Client: A tryptophan sits beside a phenylalanine on a helix of HypA, a bacterial hydrogenase maturation factor, and my nanobody is modelled against that spot.

The target sequence is: MHELSLAQEIAHLVLNVAAQKGAKSVLRIELEIGELSFLSLEQVKFWLKACLEGTIASKAEVILLTVKPVVRCDSCGYEGDIQVEETEVLHFILPVLLCPGCGSDRVEVVQGRDCILRRIEVEV

The starting nanobody is: QVQLQESGGGLVQAGGSLRLSCAASGTLPSRNVMGWYRQAPGKEREFVATILRGGDTDYADSVKGRFTISRDNAKNTVYLQMNSLKPEDTAVYYCAVIDIAGYPGYPNEEYWGQGTQVTVSS

A model of the two together, with the target as the first chain:
Amino acid sequence: MHELSLAQEIAHLVLNVAAQKGAKSVLRIELEIGELSFLSLEQVKFWLKACLEGTIASKAEVILLTVKPVVRCDSCGYEGDIQVEETEVLHFILPVLLCPGCGSDRVEVVQGRDCILRRIEVEV
Amino acid sequence: QVQLQESGGGLVQAGGSLRLSCAASGTLPSRNVMGWYRQAPGKEREFVATILRGGDTDYADSVKGRFTISRDNAKNTVYLQMNSLKPEDTAVYYCAVIDIAGYPGYPNEEYWGQGTQVTVSS
């Protein structure tokens, strides 16, 4: 389960940061979830709560924000948004990212692929 | 080691209801998630519902509003109340317990029951 493994990494990071800050509790956890990760937001939230049960972060408010992909084209220098078409065909094959400016497949994803712990709020 | 035994499956007409139960024996880890999954013939096993020790739940979209998961922590038992059943709900239903590892990178342990058949006739 991809969401569980990710949630375990996030929970570990949250608790380590909270401990370094001397926190008595964690009040809020903010995550950015890239659209190109294809993660279920509901499952990520569920599994994160499961990993944090019984800890100083068990009652934290979990905020999940989706992040649209931004790419940089190595061929023409485009940097910006990209649309990923999801059709029945694409469900059988991983999406190929093409530059909207020149059509090159030499694009680098700058944001929108990863899940990132953005910040936590703690009570000291 | 955890052993799981499902019960409550059977044949029911569309629009009907069934309640599945799954008792866990052995020592459950303190950080466990209980749930239900199903597998129709020729299809991959799919998520139905999960529940935390604290009572938080998650549901597949296809069953939201019709199915309700619950658990009795004193009996280590998870239930699935299935209402408004459709022929599409026909499947073998599996109980699962997921033992969440205390360290990232360590494998989580999954325990599965043998399954109980649910058949919904039109």

Consultant: Those are target W47 and F46. Binder V33 in CDR1 touches both, CDR2 covers F46, and CDR3 reaches from W47 to the target's first helix. All structures and outcomes here are predictions, not measurements, and real binding may differ.

Client: What happens with binder edits R31H in CDR1 and I100F in CDR3?

Consultant: Computed binding goes up, and this candidate becomes the working design. F100 keeps isoleucine's contacts with target L4, W47 and A50, and trades Q8 for C51. Binder R31 only grazed the target, and H31 has no stable contact. The ring probably fills this nonpolar patch better, though neither edit is tested alone.

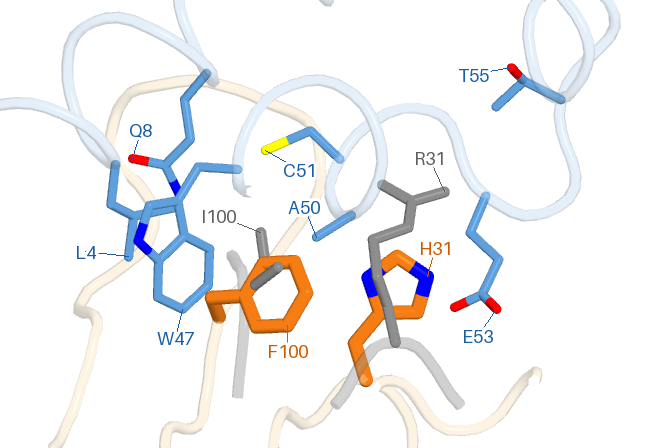
I100F and R31H near target L4, W47, A50, C51 and E53, with old side chains gray, new ones orange and target residues blue. Here and below, any dashes link polar atoms that lie close in one sampled model; the text follows the consensus of the predictions, so the two can differ.

Client: And R53Y in CDR2 with F100R?

Consultant: It is far inferior by the score. Binder R53 only brushed target E53, while F100 lay against W47. The candidate has no reliable placement, so I can only infer that a charge suits that patch poorly.

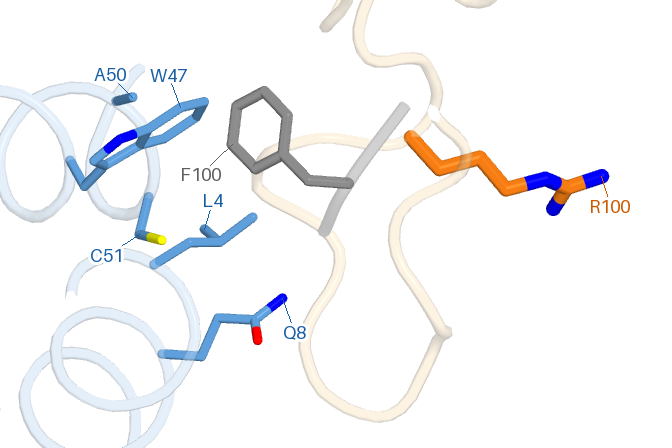
F100R laid onto the earlier design's pose, beside target L4, W47, A50 and C51.

Client: What about F100G with A101G?

Consultant: Computed binding drops sharply, and the nanobody's position becomes uncertain. Glycine removes the ring from target W47 and may loosen the loop where binder A101's backbone hydrogen-bonded to target Q8.

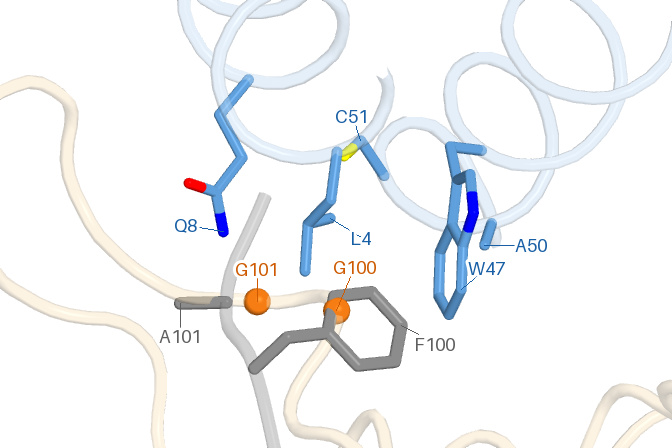
F100G and A101G beside target L4, Q8, W47, A50 and C51.

Client: How does D58S in CDR2 fare with F100W?

Consultant: The score rates it inferior. S58 replaces a like-charge pairing with target E42 by hydrogen bonds to E42 and Q43, and W100 touches the same residues as F100. However, binder Y103 and P104 lose target Q8, so the larger ring may displace CDR3.

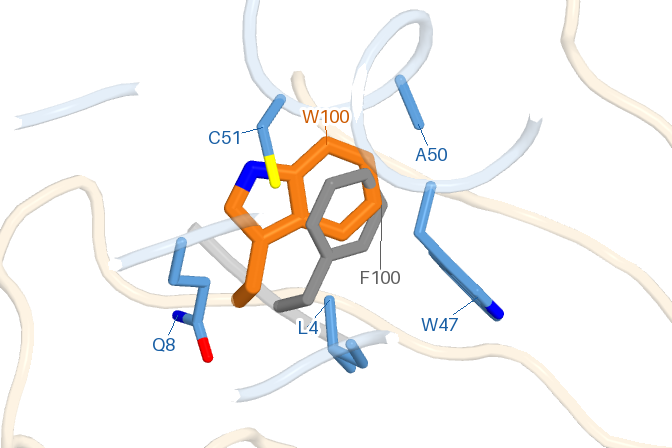
F100W among target L4, Q8, W47, A50 and C51.

Client: Suppose CDR3 takes A101G and G102T?

Consultant: Computed binding goes down. G101 keeps the backbone bond to target Q8, and T102 rests on target C51, which glycine only skimmed. But binder Y103 loses its backbone bond to Q8, and I98 leaves target M1. Altered loop geometry is a possible cause.

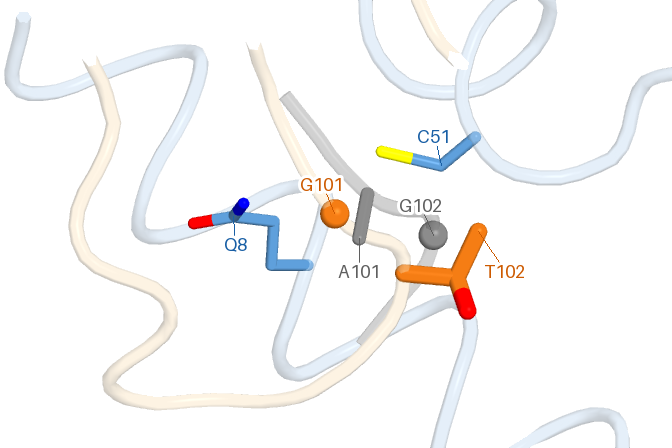
G102T and A101G with target Q8 and C51.

Client: What of V33F with D58L?

Consultant: That candidate is much inferior by the score. Valine touched target F46 and W47, whereas F33 meets L4 and W47, and binder I98 loses M1 and W47. L58 spreads over target E42, Q43, F46 and W47. Crowding around the tryptophan is plausible, but this pair alone cannot assign blame.

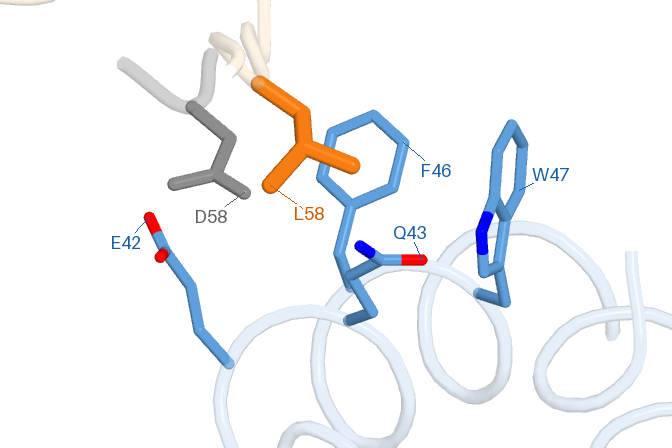
D58L beside target E42, Q43, F46 and W47.

Client: And L52W in CDR2 with F100Y?

Consultant: Computed binding falls steeply, with no dependable arrangement to inspect. Binder L52 lay against target F46, A50 and E53, where tryptophan may be too bulky. Tyrosine may also bring an unwelcome hydroxyl into F100's nonpolar patch.

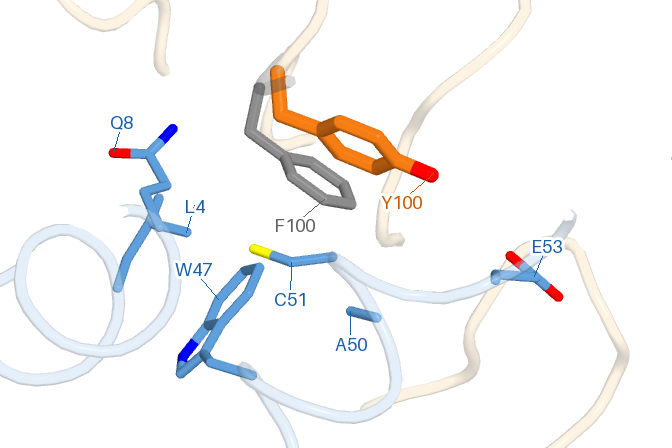
F100Y overlaid on the earlier design's pose, with target L4, W47, A50 and C51.

Client: What if H31R restores the arginine, alongside D58L?

Consultant: This is superior by the score, and both edits enter the working design. Where histidine had no lasting contact, R31 hydrogen-bonds to the target backbone at A50, C51 and E53, around a helix end. L58 lies on target E42, Q43 and F46, removing an acid that faced E42. Binder D56 also regains a salt bridge to target K49, although I98 loses packing. Either edit could help, and the earlier loss with D58L now points toward V33F.

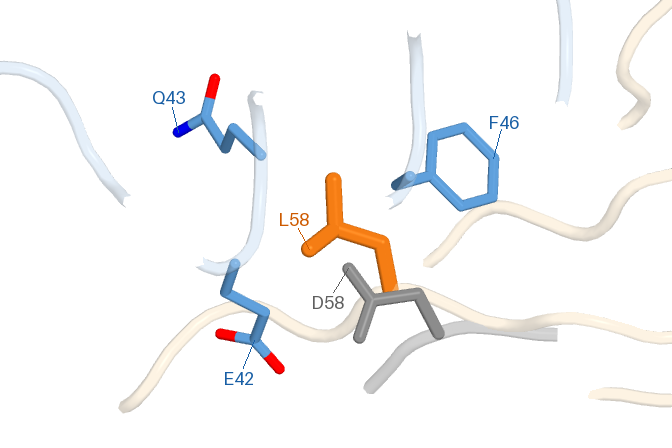
D58L with target E42, Q43 and F46.

Client: How about F100M and Y103K, both in CDR3?

Consultant: Computed binding is about level, so the working design stays. M100 holds target W47, A50 and C51 but not L4. K103 gives up tyrosine's contact with target H12 and scarcely reaches Q8. A flexible nonpolar chain seems able to stand in for F100.

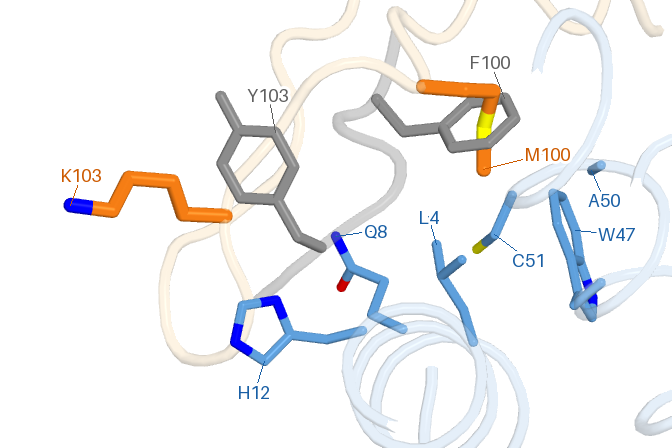
F100M and Y103K near target L4, Q8, H12 and W47.

Client: What do L52V and F100W do?

Consultant: They send computed binding far down. V52 keeps target F46 and A50 but loses K49 and E53, while W100 loses L4. Binder R31 also sheds backbone bonds, and V33 leaves target F46. Both candidates with W100 do worse, suggesting that it is oversized.

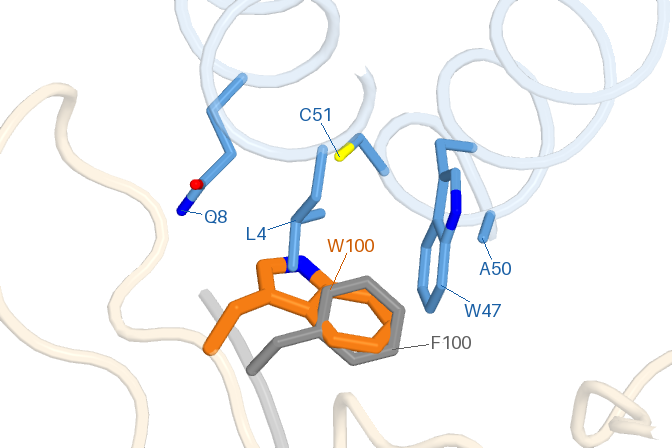
F100W beside target L4, W47, A50 and C51.

Client: And L58F with G102E?

Consultant: By the score, it is greatly inferior. F58 touches the same residues as leucine, and E102 gains a backbone hydrogen bond with target H12. Yet binder R31 loses its bonds to target A50 and E53, and V33 loses F46. Added bulk at either position may shift the nanobody.

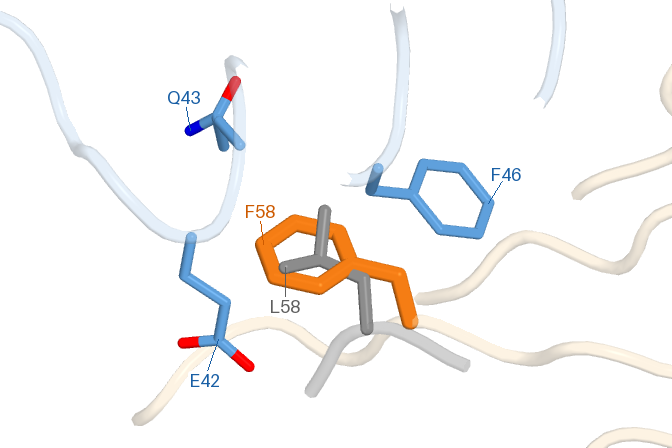
L58F near target E42, Q43 and F46.

Client: What comes of R31G with N108L in CDR3?

Consultant: Computed binding declines. G31 cannot make arginine's side-chain bonds to the target backbone, and binder G54 and A101 lose their bonds to target E53 and Q8, respectively. L108 settles on target L4, which asparagine only brushed, but that apparently does not compensate.

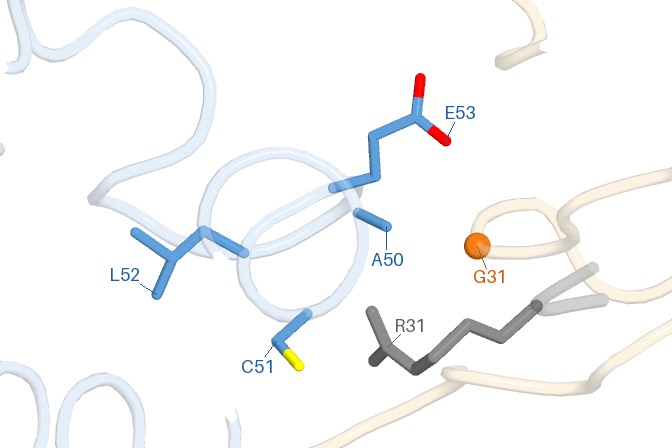
R31G beside target A50, C51, L52 and E53.

Client: How does V33F do with D56Q in CDR2?

Consultant: It comes out far inferior by the score. F33 again swaps target F46 for L4, and Q56 forfeits the salt bridge to target K49. Binder L52 and G54 also lose target E53. The repeated shift suggests little room at position 33, though the lost charge may matter too.

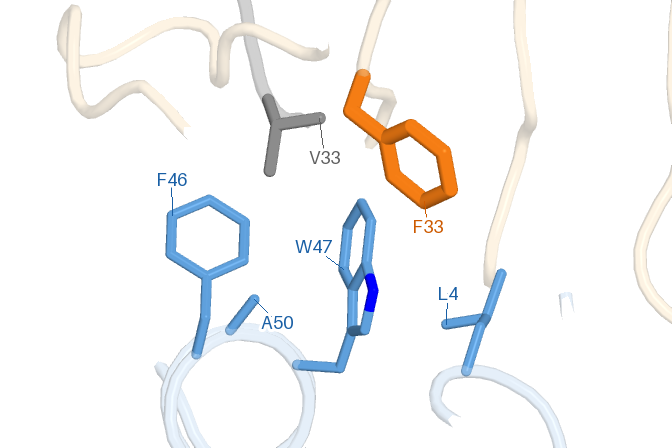
V33F among target L4, F46, W47 and A50.

Client: What about S30R in CDR1 with L52A?

Consultant: Computed binding rises, and the working design takes both. Leucine touched target F46, K49, A50 and E53, while alanine keeps only F46. Meanwhile binder R31, D56 and N108 gain packing on target C51, F46 and L4, respectively, though R31 loses its bond to A50. A smaller residue may let its neighbours settle closer. Position 30 makes no persistent contact either way, but its new charge could contribute.

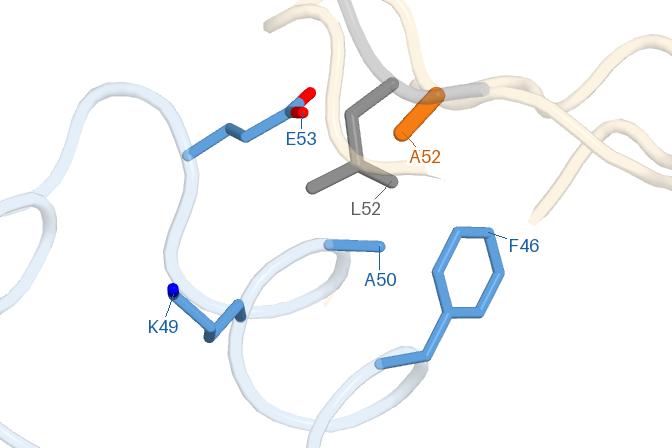
L52A with target F46, K49, A50 and E53.

Client: And R31K with G54Y in CDR2?

Consultant: The score is essentially unchanged, so neither is kept. K31 retains packing on target C51 and the bond to E53's backbone, but not the bond to C51's. Binder Y54 adds contacts with target E53 and the target's own G54, and binder R53 forms a salt bridge with E53. The contacts do not explain why these additions bring no gain.

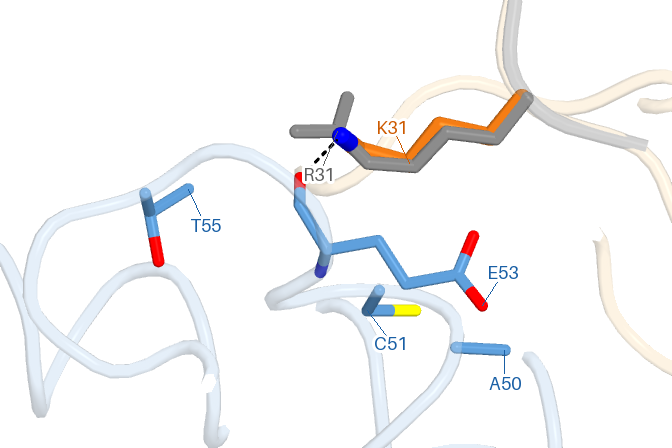
R31K near target A50, C51, E53 and T55.

Client: What follows from D56E with I98N in CDR3?

Consultant: Computed binding holds roughly steady, and the working design stands. E56 preserves the salt bridge to target K49 and the contact with F46, while N98 lies against target W47 as isoleucine does. Keeping those interactions probably explains the tolerance.

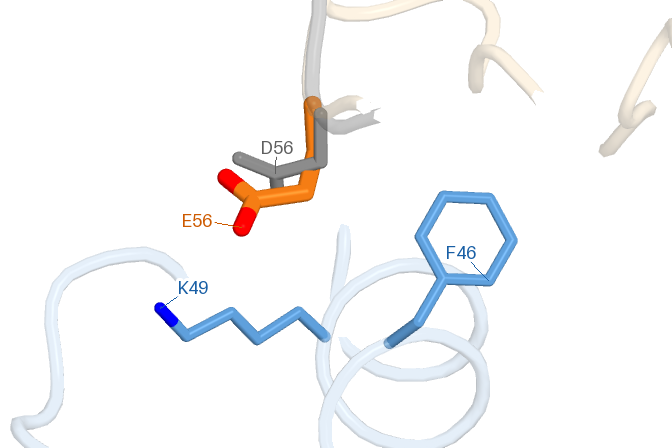
D56E beside target F46 and K49.

Client: Which design is best overall?

Consultant: The one carrying S30R, L52A, D58L and I100F, with R31 restored. It is far superior to the start by the score, and its interface is predicted with confidence.

Its sequence is: QVQLQESGGGLVQAGGSLRLSCAASGTLPRRNVMGWYRQAPGKEREFVATIARGGDTLYADSVKGRFTISRDNAKNTVYLQMNSLKPEDTAVYYCAVIDFAGYPGYPNEEYWGQGTQVTVSS

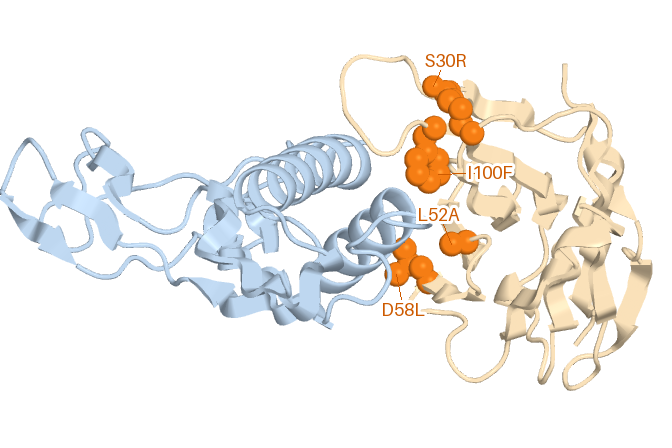
The whole final complex, with the target pale blue, the binder pale orange and side chains that differ from the start as orange spheres.

Client: So what does this target want from a binder?

Consultant: The predictions favor closely fitted nonpolar side chains around target F46 and W47, although paired edits make each assignment an inference. At binder position 100 that means phenylalanine, with methionine tolerated. Around target F46, it means valine at 33, alanine at 52 and leucine at 58, in place of an acid facing target E42.

At the rim, they favor arginine or lysine at binder 31 to reach the target backbone near E53, and an acid at 56 for target K49. The best design also keeps backbone bonds from binder G54 to target E53 and from binder A101 to target Q8.

They disfavor candidates with arginine, glycine, tyrosine or tryptophan at 100, large rings at 33, 52 or 58, glycine at 31, or threonine or glutamate replacing G102. Fit appears to matter more than added bulk or extra contacts.